Mutating an antibody Fv against an AIG2-like domain

Tryptophan and tyrosine give an antibody a mixed chemical problem: their broad rings favor burial, while their polar groups can still use hydrogen-bond partners. The site studied here, on a gamma-glutamylcyclotransferase AIG2-like domain-containing protein from Cytophagales, presented several such rings among aliphatic and acidic side chains. All structures were computed models, and all binding outcomes were predictions drawn from them rather than measurements.

Target sequence: MLKNARVVKEGIWLNGFSLYSAGWYPLAVRDAAAKIIGDVVMVPDAIWPQLDAYEGEDYKRVYLEQEGVWIYLFRHDPTAFPKIAAGDWLTWWAQQ

Starting Fv: VH: QVQLQQPGADLVRPGVSVKLSCKASGYLFFLSSMNWVKQRPGQGLEWIGMISPLYRIDRLSQKFKDKATLTVDKSSSTAYMQLSSPTSEDSAVYYCARFDRRLHSFDYWGQGTLVTVSA VL: DIVLTQSPASLTVSLGQRATISCRASKSVVMAGKDYLEWYQQKPGQPPKLLIYRGSTLQSGIPARFSGSGSRTDFTLTINPVEADDVATYYCQQTLNPLVTFGGGTKLEIK

Predicted structure:
Amino acid sequence: MLKNARVVKEGIWLNGFSLYSAGWYPLAVRDAAAKIIGDVVMVPDAIWPQLDAYEGEDYKRVYLEQEGVWIYLFRHDPTAFPKIAAGDWLTWWAQQ
Amino acid sequence: QVQLQQPGADLVRPGVSVKLSCKASGYLFFLSSMNWVKQRPGQGLEWIGMISPLYRIDRLSQKFKDKATLTVDKSSSTAYMQLSSPTSEDSAVYYCARFDRRLHSFDYWGQGTLVTVSA
Amino acid sequence: DIVLTQSPASLTVSLGQRATISCRASKSVVMAGKDYLEWYQQKPGQPPKLLIYRGSTLQSGIPARFSGSGSRTDFTLTINPVEADDVATYYCQQTLNPLVTFGGGTKLEIK
Repeated sequence: MLKNARVVKEGIWLNGFSLYSAGWYPLAVRDAAAKIIGDVVMVPDAIWPQLDAYEGEDYKRVYLEQEGVWIYLFRHDPTAFPKIAAGDWLTWWAQQ
Repeated sequence: QVQLQQPGADLVRPGVSVKLSCKASGYLFFLSSMNWVKQRPGQGLEWIGMISPLYRIDRLSQKFKDKATLTVDKSSSTAYMQLSSPTSEDSAVYYCARFDRRLHSFDYWGQGTLVTVSA
Repeated sequence: DIVLTQSPASLTVSLGQRATISCRASKSVVMAGKDYLEWYQQKPGQPPKLLIYRGSTLQSGIPARFSGSGSRTDFTLTINPVEADDVATYYCQQTLNPLVTFGGGTKLEIK
């Protein structure tokens, strides 16, 4: 079993989502007018239960058929959190 | 069953960089950020910084920006903090602590490494 | 930086009495309706132990005689009743953002 997930693609844009900051980590929600950037990571099948437990009830795992990837989406209203207008966590982090 | 294992002590000569380790077990290492905390004898707690493998971010407090460097080795589930150019002011216990997203707190701590910088 | 000011710096109480420790933040530690203020207990030669998180939530395995209260900038740790095992130094911490700060600590002693 791999101890860590492996990055297989970097810097991929996903349309239809917006990003918010929880300070220590980002959270994503659906937003038809927006886009976010992220990395695609290969996750061994054996760790999915632990990953789902880590994300908890506040997030749902959704398959994006066109992109062929899974994403965790925040289940609640994100507006109490600061919005990351450009959808780019790492750039936003660097400007803080 | 979460454990953060740190060496108990390290004797360091002035000016010779030292790299402290924190080996994690009992959880998926890449999911949690690792934090480092300094405590001089008889003194309070000082946050040094954090590193998050999952979100690919790190941060050091302003006081430690030129003193510490944080790294991780995901294959060995080990976090590292390097102290550059140690002086007697760097003699302290150094803790690693896991930030747990669900509790939003440092729920598990290592036992600490006592660093002694010899005169 | 959010400065946390603890008072008193030291406290001596009798067994069975109430101990109250204050932590004041220079800025609000609230995000999305939750207070990000933690309390830790530290005994000599040991790492800190988490007692309370998010201002008032008791960590699993911590006795109910520990409680946290307050909001925004003013927080209190209460130990009632105080037992011999409670001799330690207590720290507040804020984790609002990944720029963590601690209070200066409060040493609890029993007379």

Numbering runs sequentially along each chain. Binder residues are marked VH or VL, and all others belong to the target.

I read the prediction for VH S32F+I57V as a gain for binding. In CDR-H1, VH S32 had lacked a lasting contact, whereas phenylalanine reached target Y54, plausibly burying more of that ring. In CDR-H2, the smaller VH V57 still met W89 and W93, and nearby VH R59 gained a hydrogen bond to the W93 backbone. The two mutations could not be credited separately, and both were carried forward.

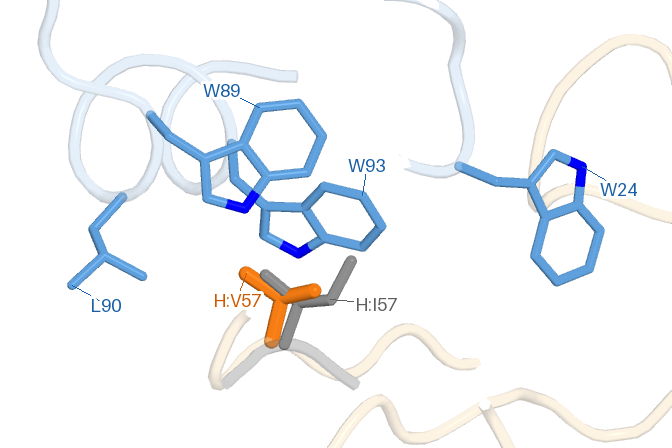
VH I57V is shown with target W24, W89, L90 and W93, with the old side chain gray, the new one orange and target residues blue. Each close-up shows one of several predicted models, with close polar atoms joined by dashes; the text follows the consensus of the predictions, so the two can differ.

Introducing VH F30I and VL P98V lowered predicted binding. VH F30 had spanned target L2, A5 and I47, but isoleucine reached only L2. In CDR-L3, valine kept the proline's contacts with W24 and W93 but lost G23. Reduced coverage at either site could explain the loss, and the pair was dropped.

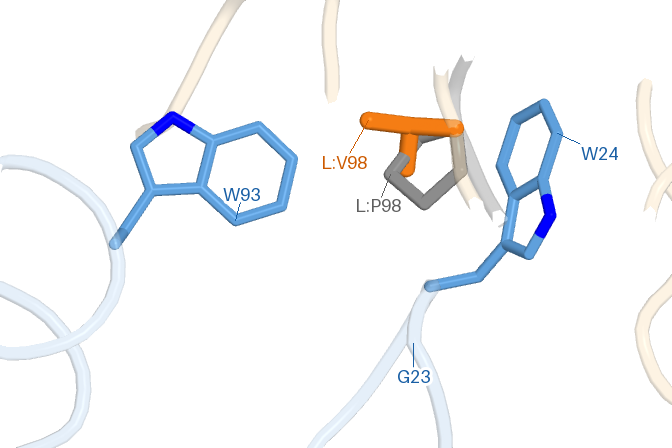
VL P98V is shown with target G23, W24 and W93.

Engineered into the best design so far, VH F99Y and VL P98L loosened modeled binding greatly. VH Y99, in CDR-H3, still lay against W24, and VL L98 retained all the proline's partners, although VL M31 lost A22. These contacts did little to explain so large a decline.

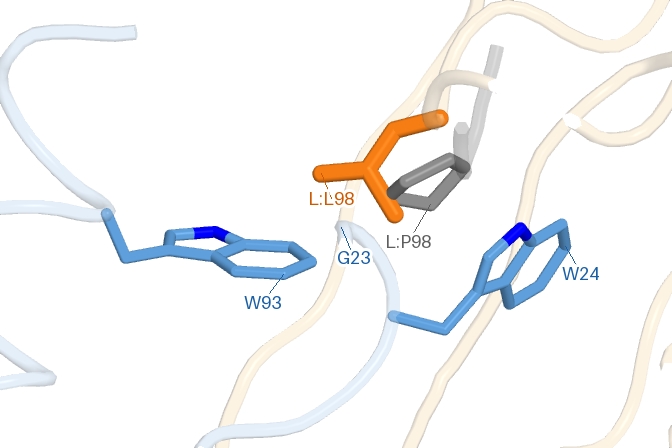
VL P98L is shown with target G23, W24 and W93.

The VH M50K+R101Y variant showed far poorer predicted binding. VH M50 had touched W24 and W93, while VH R101 had lain along Y25, Y54 and Y59 and formed a salt bridge with E55. The variant could not be placed reliably on the target, so its contacts were unknown. Burying a lysine charge and removing the salt bridge were both possible costs.

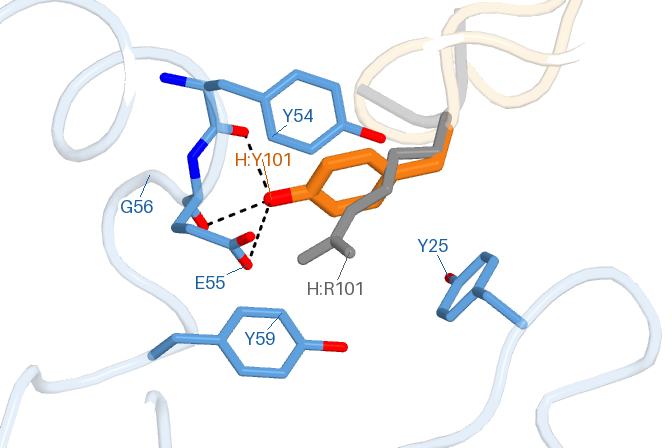
VH R101Y is shown with target Y25, Y54, E55 and Y59.

With VH L31Y+S33P installed, the Fv was predicted to be a superior binder. VH Y31 kept the leucine's contacts with L51 and Y54 and exchanged a backbone hydrogen bond to Y54 for a hydrogen bond to E55. VH P33 settled against W24, which serine had only grazed, and VH D100 gained a hydrogen bond to Y54. Tyrosine seemed suited to this partly nonpolar, partly acidic patch, while proline may have steadied CDR-H1. Both were carried forward.

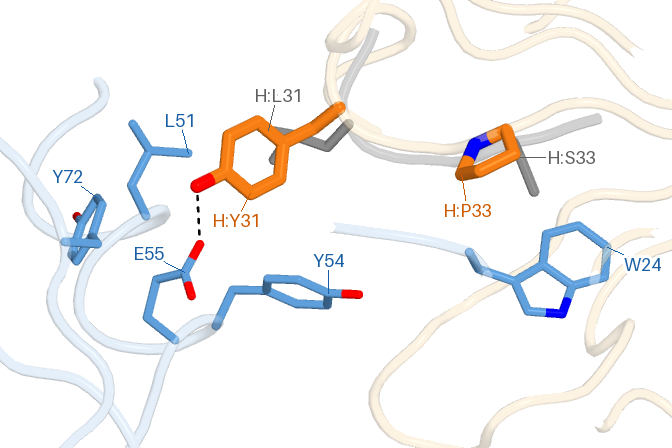
VH L31Y+S33P is shown with target W24, L51, Y54 and E55.

For VH Y31S+N35D, the prediction was unfavorable. VH S31 touched Y54 and made a backbone hydrogen bond to it, but fell short of L51 and E55. VH D100 and R101 also lost their hydrogen bonds to Y54. VH D35 stayed against W24, where a negative charge may have been less welcome than the neutral amide.

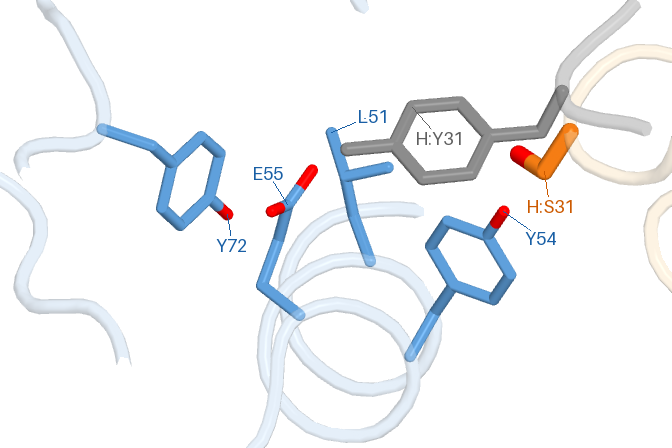
VH Y31S is shown with target L51, Y54 and E55.

I took the prediction for VH R59L and VL P98Y as a large loss for binding. VH L59 still touched W93 but could not donate arginine's hydrogen bond to its backbone. VL Y98 kept G23 and W93 and lost W24, suggesting that the bulky ring fitted less well than proline.

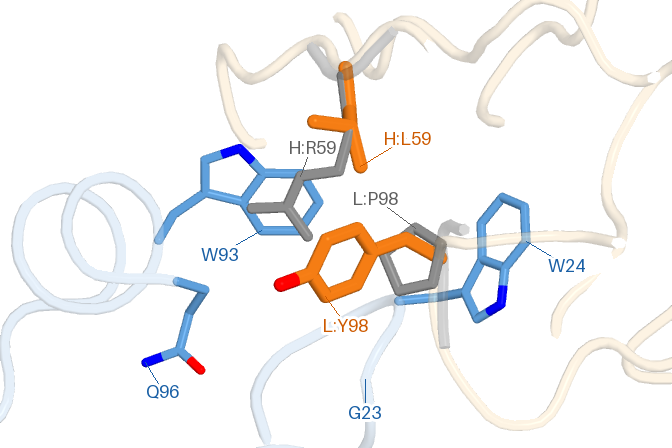
VH R59L and VL P98Y are shown with target G23, W24, W93 and Q96.

Introducing VH F32L and VL V100Y lowered predicted binding sharply. Leucine preserved the VH F32 contact with Y54, but VL Y100 only brushed W24, against which valine had rested. VH N35 also lost W24, and VL T95 lost its backbone hydrogen bond to it. The larger side chain may have disturbed the pocket around this tryptophan.

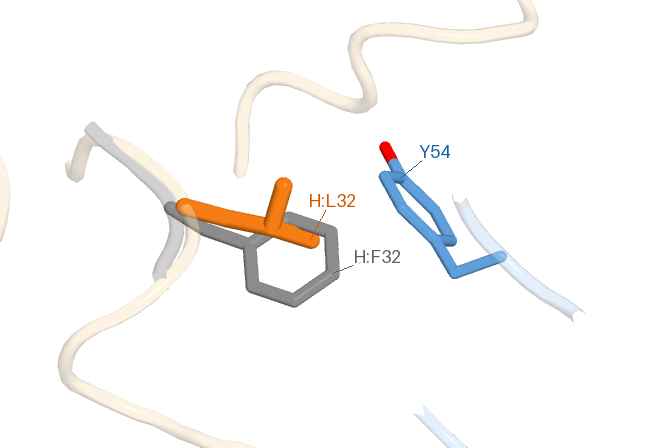
VH F32L is shown with target Y54.

Added to the best design so far, VH Y55Q and VL L96I left modeled binding about the same. VH Q55 retained P26 and W89 while giving up Y25, and VL residue 96 remained at the fringe of A22 and W24. A ring at VH 55 thus appeared dispensable, but the pair was not carried forward.

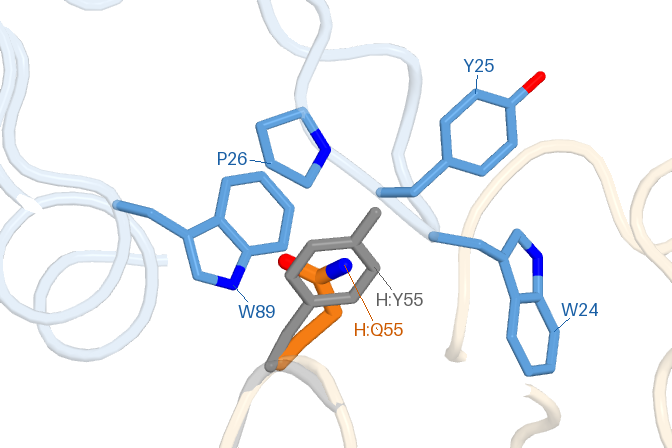
VH Y55Q is shown with target Y25, P26 and W89.

The variant carrying VH N35Y and VL L96Y showed much poorer predicted binding. VH Y35 made a hydrogen bond to W24 in place of asparagine's close contact, but VH M50 lost W24 and VH D100 no longer lay against Y54. VL Y96 hardly reached the target. Crowding near W24 may have outweighed the new bond.

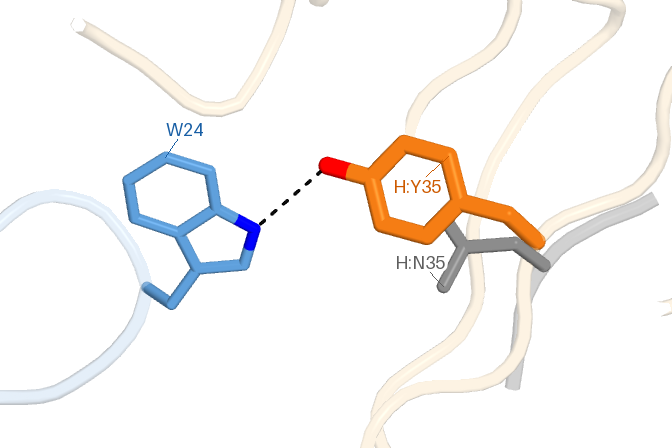
VH N35Y is shown with target W24.

With VH N35W+R59Q installed, the model gave a far inferior binder. VH W35 still met W24 and VH Q59 still met W93, but the hydrogen bonds from VH D58 and R59 to W93 disappeared, as did the VH M50 contact with it. New backbone hydrogen bonds to W89 and Y54 apparently did not compensate.

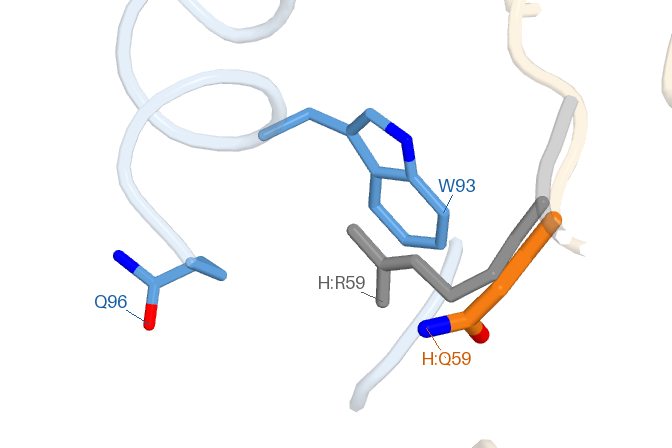
VH R59Q is shown with target W93 and Q96.

For VH S52D+H104F, the prediction was favorable. In CDR-H3, histidine had only skimmed A22 and W24, whereas VH F104 rested against both W24 and Y25. VH D52 came just within reach of W24, where serine had made no lasting contact. Extra aromatic burial seemed the likelier explanation, although neither mutation was tested alone. Both were carried forward.

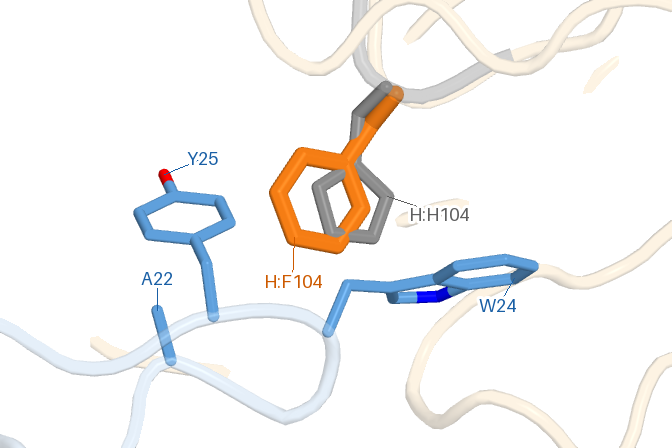
VH H104F is shown with target A22, W24 and Y25.

I read the prediction for VH L28Y+R101F as a large loss for binding. VH L28 had lain along the helical residues I47, Q50 and L51, while tyrosine kept only I47 and turned toward A5. VH F101 preserved the Y25 and Y54 contacts, including the backbone hydrogen bond, but had no charge to pair with E55.

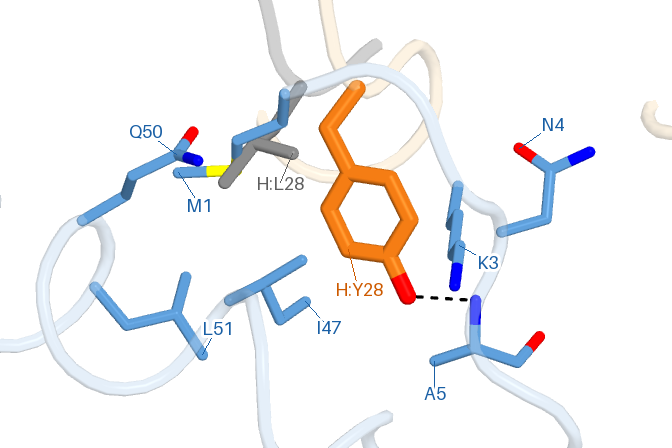
VH L28Y is shown with target A5, I47, Q50 and L51.

Introducing VH Y55R+R101L lowered predicted binding. VH R55 kept W89 and exchanged P26 for Y25, placing a charge on a largely nonpolar patch. VH L101 held Y25 and Y54 but again lacked the E55 salt bridge, which suggested that nonpolar contact alone could not replace arginine.

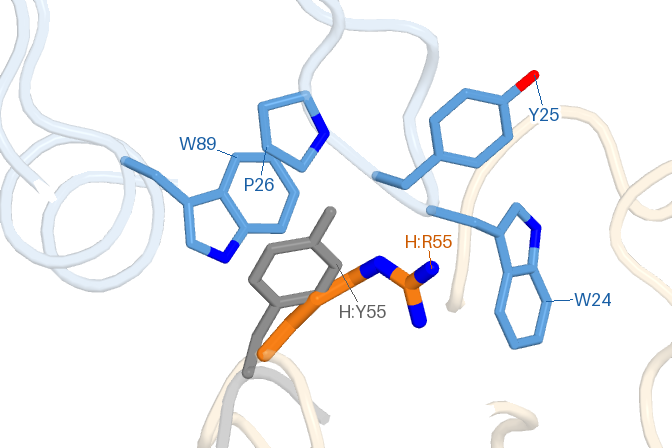
VH Y55R is shown with target Y25, P26 and W89.

Engineered into the best design so far, VH Y31K+Y55K loosened modeled binding greatly. VH K31 kept L51 and Y54 and formed a salt bridge with E55, yet VH D100 and R101 lost their hydrogen bonds to Y54, as they had with serine here. VH K55 lay against Y25, P26 and W89 with no acidic partner. Both disruption around Y54 and an unpaired charge could have contributed.

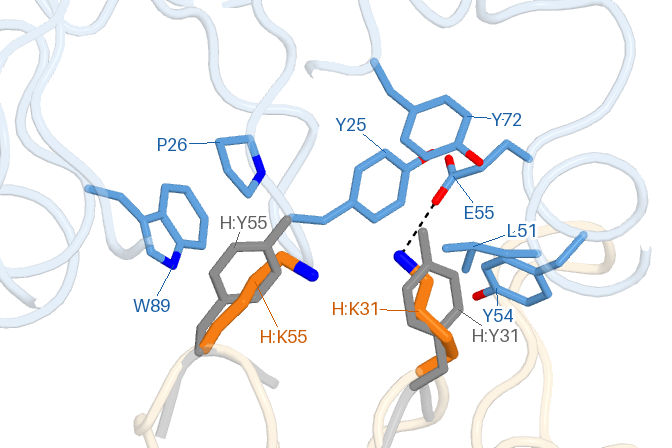
VH Y31K+Y55K is shown with target Y25, P26, L51, Y54, E55 and W89.

The variant carrying VH R101V and VL P98D showed far poorer predicted binding. Valine retained Y25 and Y54 but forfeited the E55 salt bridge. VL D98 touched only W93, losing G23 and W24, probably because a carboxylate was ill suited to this nonpolar space.

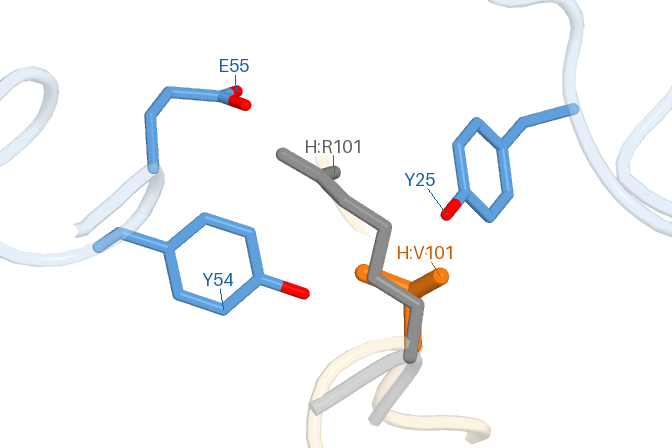
VH R101V is shown with target Y25, Y54 and E55.

The best design overall carried VH L31Y+S32F+S33P+S52D+I57V+H104F with VL unchanged. Its modeled interface was confident, and it was predicted to bind far better than the starting Fv.

Final Fv: VH: QVQLQQPGADLVRPGVSVKLSCKASGYLFFYFPMNWVKQRPGQGLEWIGMIDPLYRVDRLSQKFKDKATLTVDKSSSTAYMQLSSPTSEDSAVYYCARFDRRLFSFDYWGQGTLVTVSA VL: DIVLTQSPASLTVSLGQRATISCRASKSVVMAGKDYLEWYQQKPGQPPKLLIYRGSTLQSGIPARFSGSGSRTDFTLTINPVEADDVATYYCQQTLNPLVTFGGGTKLEIK

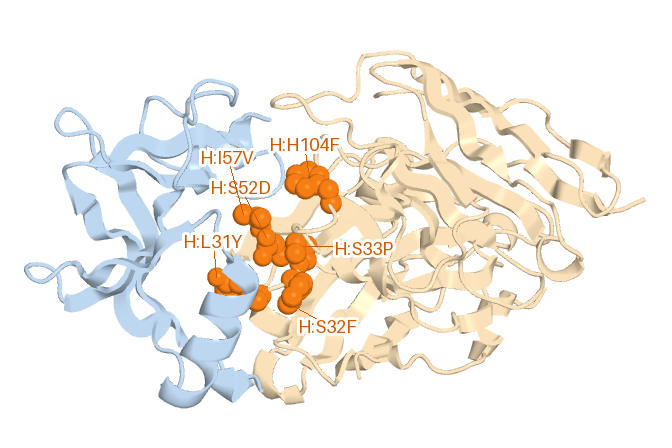
The whole final complex is shown with the target pale blue, the binder pale orange and the side chains that differ from the start as orange spheres.

Because mutations always came in pairs, preferences at single positions remained inferences. The predictions favored enclosing target W24 with the nonpolar VH P33, M50, F99 and F104 and the compact VL P98 and V100. Around Y54 and E55, they favored tyrosine at VH 31, phenylalanine at VH 32, and arginine at VH 101 for both ring contact and charge pairing. At W93, they favored a small nonpolar residue at VH 57 and hydrogen bonds from VH D58 and R59. VH L28 and F30 covered the patch around I47, and VH R56 paired with E10 and D39.

The predictions argued against replacing VL P98, VH R101 or VH R59, against large rings at VH 35 or VL 100, and against new charges at VH 35, 50 or 55, although neutral glutamine appeared acceptable at VH 55.